# Recognizing a Very Short Patch Repair Endonuclease with a Minibinder

This site posed a problem of mixed chemistry. Tryptophans and aliphatic side chains lay among arginines, lysines and exposed backbone, so a binder had to cover greasy surface while satisfying the polar groups beside it. The target was the very short patch repair endonuclease from Verrucomicrobiaceae, or possibly one domain of it.

Target sequence: MADIWSPEKRSEVMSRIRGSNTKPELLVRSLVHRLGYRFTVTGPNNKRLPGRPDLVLPKHHVVIFVHGCFWHGHEHCSDFKMPNTRRDWWIAKIAGNQARDARVENELRALGWHVVTLWACAVKTKGARAWLEERLPVLIEGKPRVAPLKVAEE

Starting 65-residue binder: QKPTEADFEALYKGIKRFLKKLGIDMPDKEIKKATDMNLEGEVVNGMDLDSDDNVKEALLFYLTQ

All structures were computed, and the binding changes reflect a model's assessment of each interface, not measurements.

The binder's first helix and following loop lay against target I4, W5, V13, R16 and I17. Its second helix reached target F70, R86 and W90, and its third spanned target M14, I17, R18 and W71. Each mutant was made from the running best, initially the starting design. All replacements refer to the binder.

## 1. E57→N

With E57→N, the modelled interface deteriorated. In the third helix, the glutamate had rested against target W71. Asparagine is shorter and neutral, but the mutant could not be placed reliably, so its contacts offered no explanation.

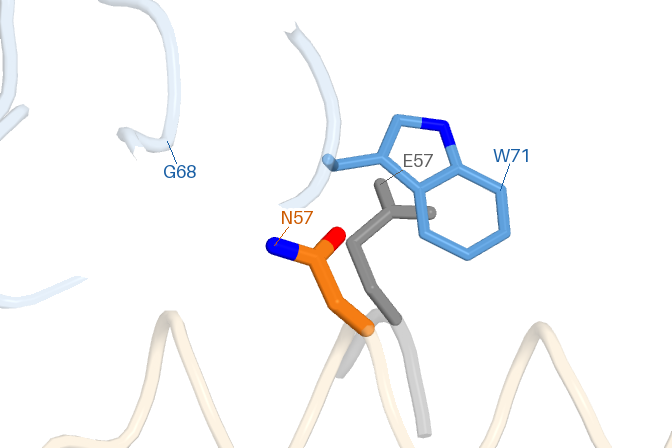
E57→N near target G68 and W71, with the old side chain in gray, the new one in orange and target residues in blue. Each close-up shows one of several predicted models, with close polar atoms joined by dashes; the discussion ignores those that don't recur across predictions.

## 2. K21→W and D53→L

Together, K21→W and D53→L were predicted to destabilize the complex greatly. Binder K21, in the first helix, had only grazed target N21, while D53, in the third, lay against target T22 and P24. Both charges gave way to hydrophobic groups, and no dependable binding geometry emerged to separate their effects.

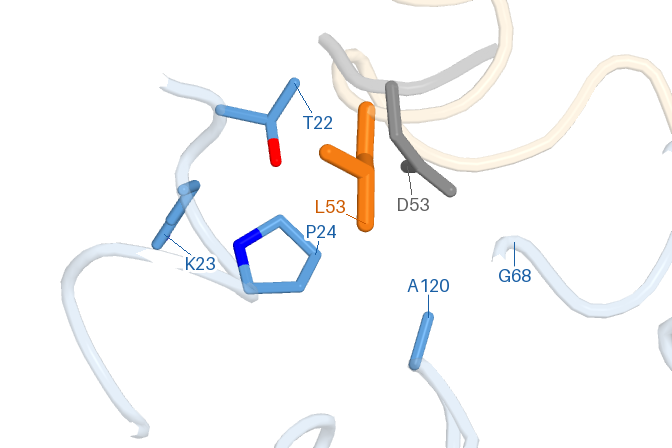
D53→L, overlaid on the earlier design's pose, with target T22, K23, P24, G68 and A120.

## 3. D25→E and N54→D

The modelled interface deteriorated on combining D25→E, in the first loop, with N54→D, in the third helix. Before and after, these positions merely brushed target W5 and W71, respectively. The losses lay elsewhere: binder I24 left target W5, and binder D52 left target T22.

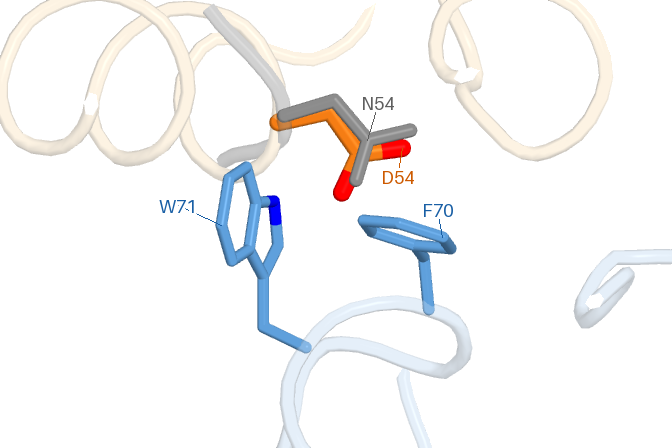
N54→D beside target F70 and W71.

## 4. D25→E

Alone, D25→E was also predicted to destabilize the complex. The longer acid still hardly reached target W5, while binder I24 again lost that tryptophan and binder P27 lost target I4. The extra methylene may have disturbed the loop that presented these neighbors.

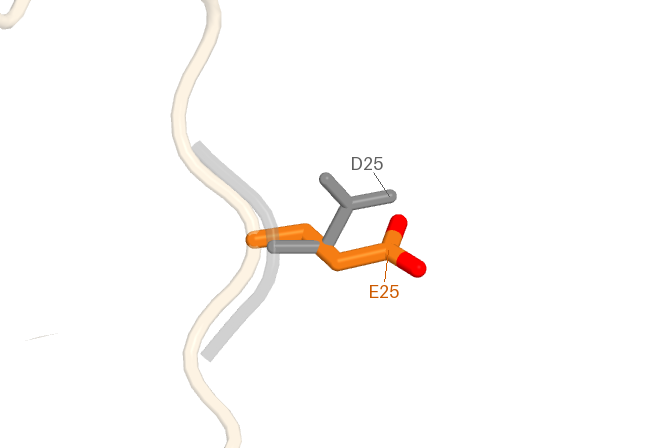
D25→E, with no target residue close enough to be drawn.

## 5. G46→D

G46→D made the modelled interface deteriorate sharply. This glycine, in the loop after the second helix, had skirted target F70, D79 and K81. The mutant's placement was uncertain, but aspartate might have crowded the loop, restricted its backbone or repelled target D79.

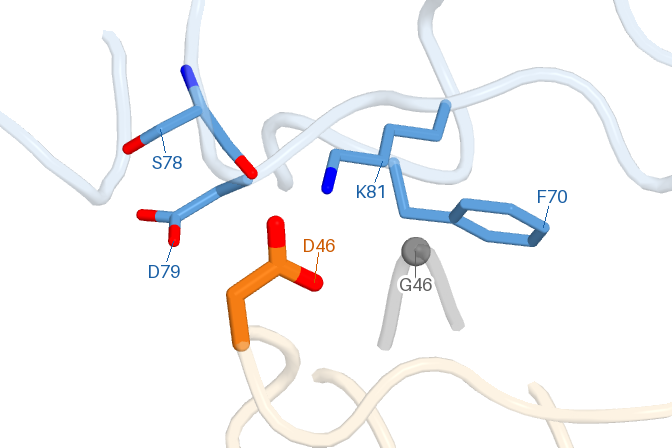
G46→D, superimposed on the earlier design's pose, with target F70, S78, D79 and K81.

## 6. D53→T and K56→H

A large destabilization was predicted for D53→T with K56→H, both in the third helix. Binder K56 had lain along target I17 and R18, hydrogen-bonding to the backbone of target R18 and S20. Histidine lacks that reach, and threonine removed the charge beside target T22 and P24. With no trustworthy model of the complex, either could have been responsible.

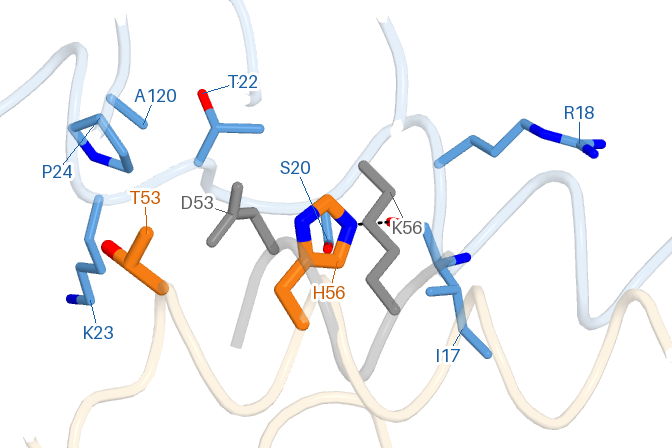
K56→H and D53→T with target I17, R18, S20, T22, K23, P24 and A120.

## 7. E42→R and L60→F

Pairing E42→R with L60→F caused the modelled interface to deteriorate. Binder E42, in the second helix, had been marginal to target P83, N84 and T85, whereas L60, in the third, nestled against target M14, I17 and R18. A reversed charge near a basic surface or an oversized ring could have been at fault, but the mutant's position was unresolved.

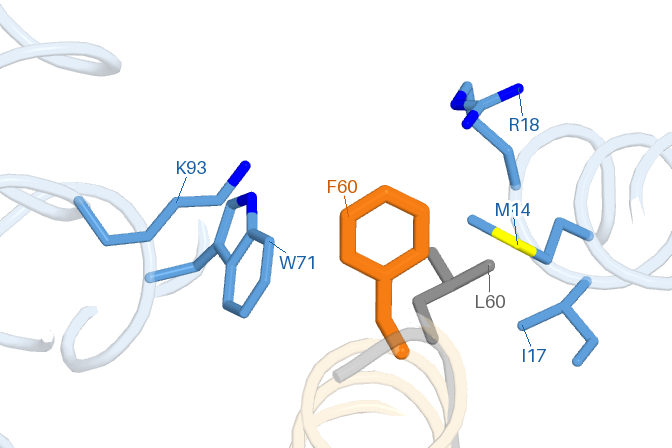
L60→F among target M14, I17, R18, W71 and K93.

## 8. L59→F

L59→F was predicted to destabilize the complex. This third-helix leucine had made an aliphatic contact with target I17. Phenylalanine preserved hydrophobicity, so size or shape was the likelier difficulty, although no reliable arrangement was obtained to confirm it.

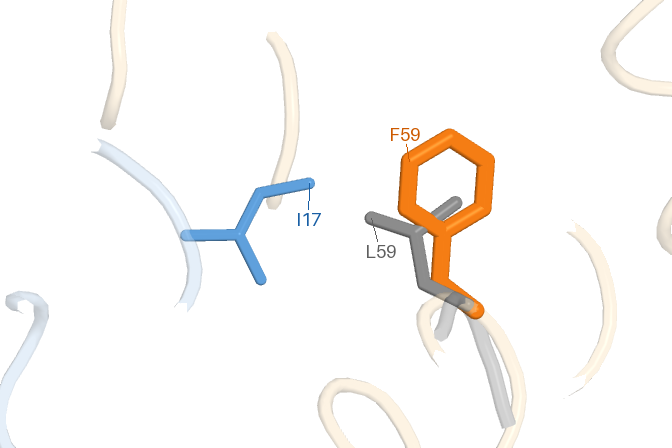
L59→F next to target I17.

## 9. F18→P and E57→V

Under F18→P and E57→V, the modelled interface deteriorated severely, and the binder's placement became uncertain. Binder F18 had lightly touched target I17 and S20, and E57 had met target W71. Proline may have broken the first helix, and β-branched valine is a mediocre helix former, so either could have disturbed the fold.

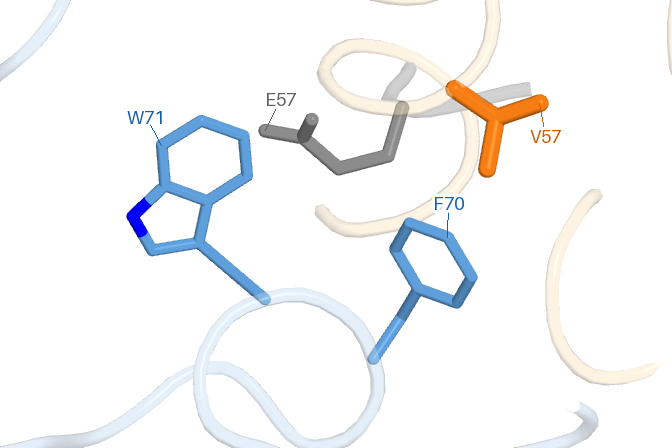
E57→V near target F70 and W71.

## 10. E40→Y and K56→Q

The combination of E40→Y and K56→Q was predicted to be strongly destabilizing. Tyrosine removed the second-helix carboxylate that had formed a salt bridge with target R86. Glutamine removed the ammonium group that had served the backbone of target R18 and S20. No credible docking remained, and neither loss could be singled out.

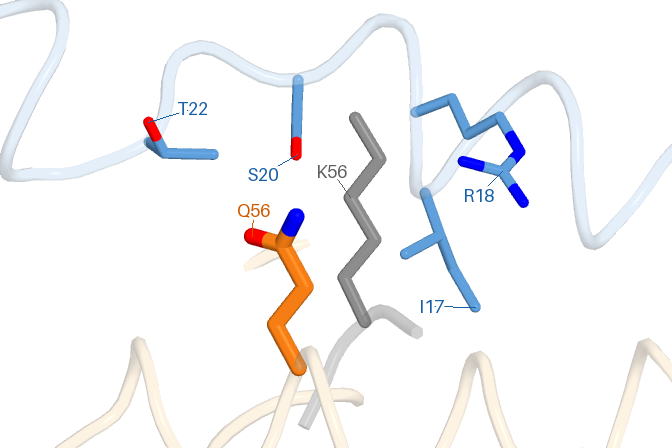
K56→Q with target I17, R18, S20 and T22.

## 11. V44→A and E57→N

With V44→A and E57→N, the modelled interface improved greatly, and this mutant became the running best. In the second helix, valine had made no consistent target contact, but alanine settled against target P83. Binder N57 kept the contact with target W71.

Elsewhere, binder M37 gained target W89, F18 gained target S20, and E40 hydrogen-bonded to target T85. Binder I24, P27 and V43 lost target W5, I4 and W90, respectively. Since E57→N alone had been unfavorable, alanine made the difference in that background, perhaps by letting the helix approach the target's loop more closely. Whether it needed the asparagine was untested.

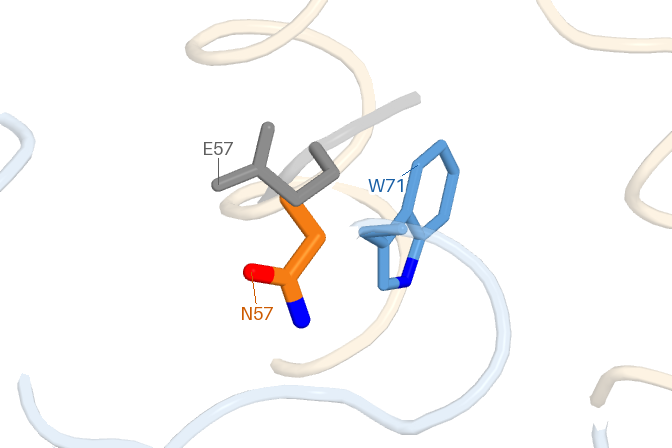
E57→N against target W71.

## 12. M37→L and K56→Q

M37→L with K56→Q was predicted to destabilize the complex substantially. Leucine retained the second helix's contact with target W89. In the running best, binder K56 lay along target I17, R18, S20 and T22 and formed a salt bridge with target E25. Glutamine hydrogen-bonded to the backbone of target I17, R18 and S20, but gave up the packing and the ion pair.

Binder E40 also shifted toward target P83 and N84, losing its salt bridge with target R86 and its hydrogen bond to target W90. The missing ion pairs plausibly mattered, although neither replacement was tested alone.

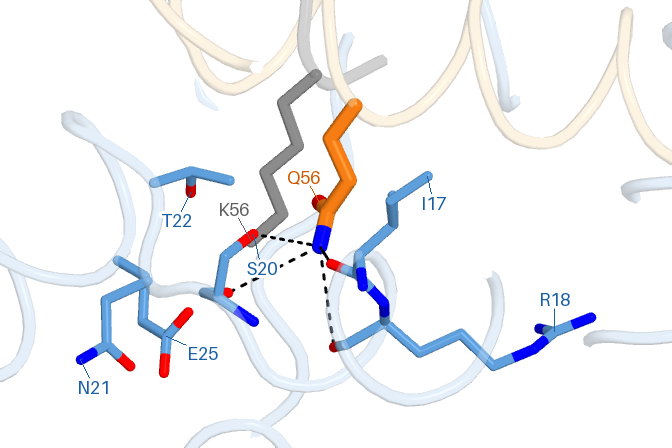
K56→Q amid target I17, R18, S20, N21, T22 and E25.

## 13. E42→M

E42→M was predicted to stabilize the complex and was carried forward in the new running best. Binder E42 had by then come to lie against target W71, and methionine kept that contact. A neutral side chain probably suited the indole better than a carboxylate that had to shed water. Binder P27 also regained target I4, and E40 added packing against target P83 and T85.

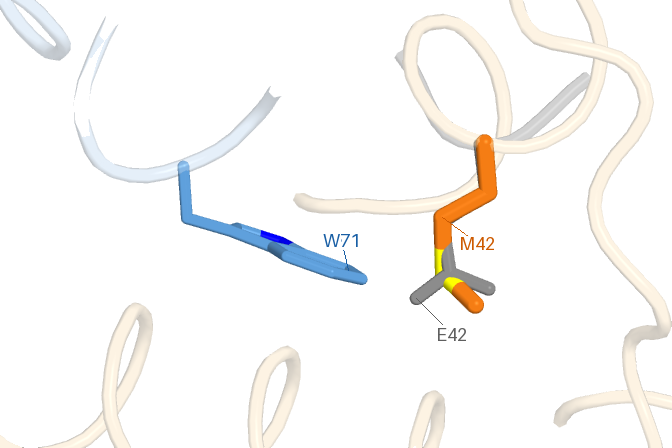
E42→M against target W71.

## 14. D53→L

The modelled interface deteriorated with D53→L. In the running best, this aspartate touched target T22 and K23 and hydrogen-bonded to the latter's backbone. Leucine met target T22 and P24 but could not supply that bond. Despite a few new contacts elsewhere, binder E40 and A44 both lost target P83. The position seemed to favor an acid, consistent with the earlier leucine and threonine mutants.

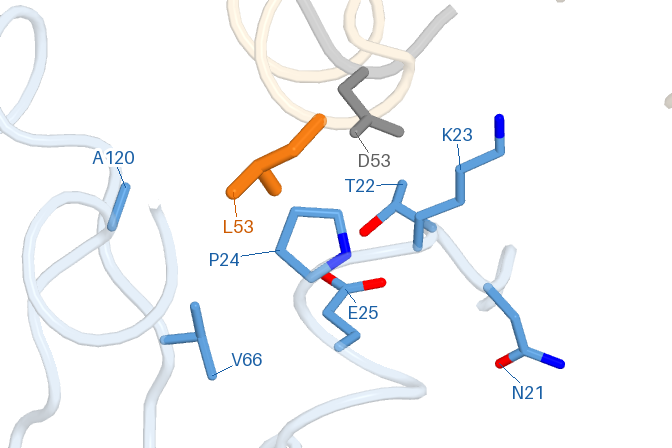
D53→L with target N21, T22, K23, P24, E25, V66 and A120.

## 15. D36→S

D36→S left the modelled interface essentially unchanged and was not kept. Both side chains, in the second helix, made only glancing contact with target R86, suggesting that this charge contributed little.

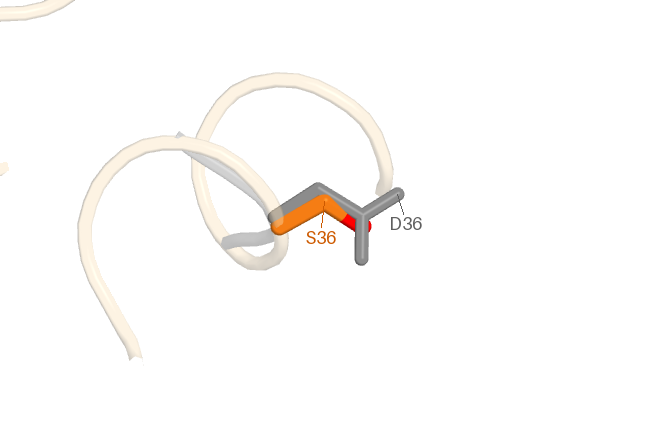
D36→S, with no target residue near enough to show.

## 16. M42→V and N54→V

For M42→V with N54→V, predicted stability stayed about the same, and the running best was retained. Both original binder residues had leaned on target W71, which the valines scarcely reached. The contacts did not explain this tolerance, though position 42 remained uncharged.

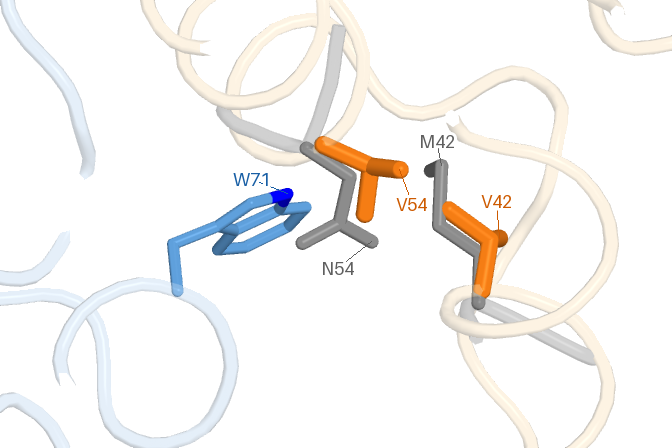
N54→V and M42→V near target W71.

## 17. L22→F

L22→F was predicted to destabilize the complex. The first-helix leucine had touched target I17 and made a backbone hydrogen bond to target R16. Phenylalanine lost both and met target S20 instead, suggesting that its bulk shifted the helix end. Binder F18 picked up target I17, but E40 lost target P83 and Y62 lost target M1.

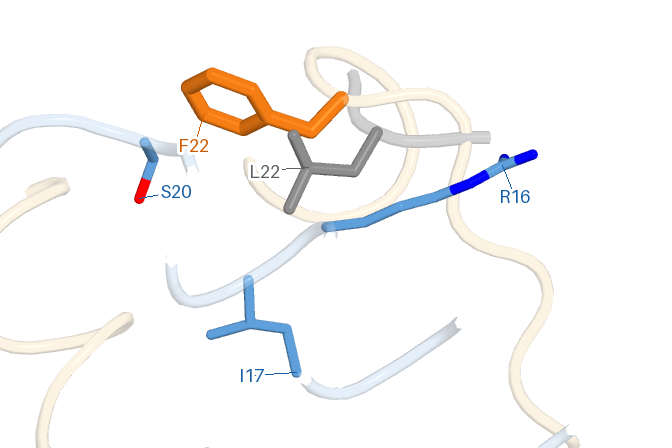
L22→F with target R16, I17 and S20.

## What the target wants from a binder

The best design was mutant 13, carrying E42→M, V44→A and E57→N. Its modelled interface was confidently placed and greatly improved over the start.

Final sequence: QKPTEADFEALYKGIKRFLKKLGIDMPDKEIKKATDMNLEGMVANGMDLDSDDNVKNALLFYLTQ

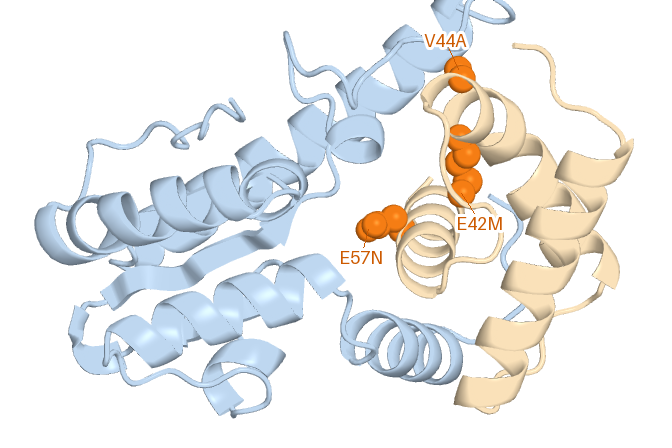
The whole final complex, with the target in pale blue, the binder in pale orange and side chains that differ from the start as orange spheres.

The predictions favored aliphatic cover for the target's M14–I17 surface, supplied by binder L22, I24 and L60. Around target F70, W71, W89 and W90, they favored nonpolar side chains such as binder M37, M42, M47 and F61, although several were never varied alone or at all. Binder position 44 suited a small alanine facing target P83, in company with N57.

The favored charges had specific partners: binder E40 with target R86, D53 with the backbone of target K23, and K56 with target E25 and the backbone of target R18 and S20. The evidence for E40 and K56 came only from paired replacements.

The predictions argued against phenylalanine at binder positions 22 and 59, a longer acid at 25, aspartate in place of G46, and leucine in place of D53.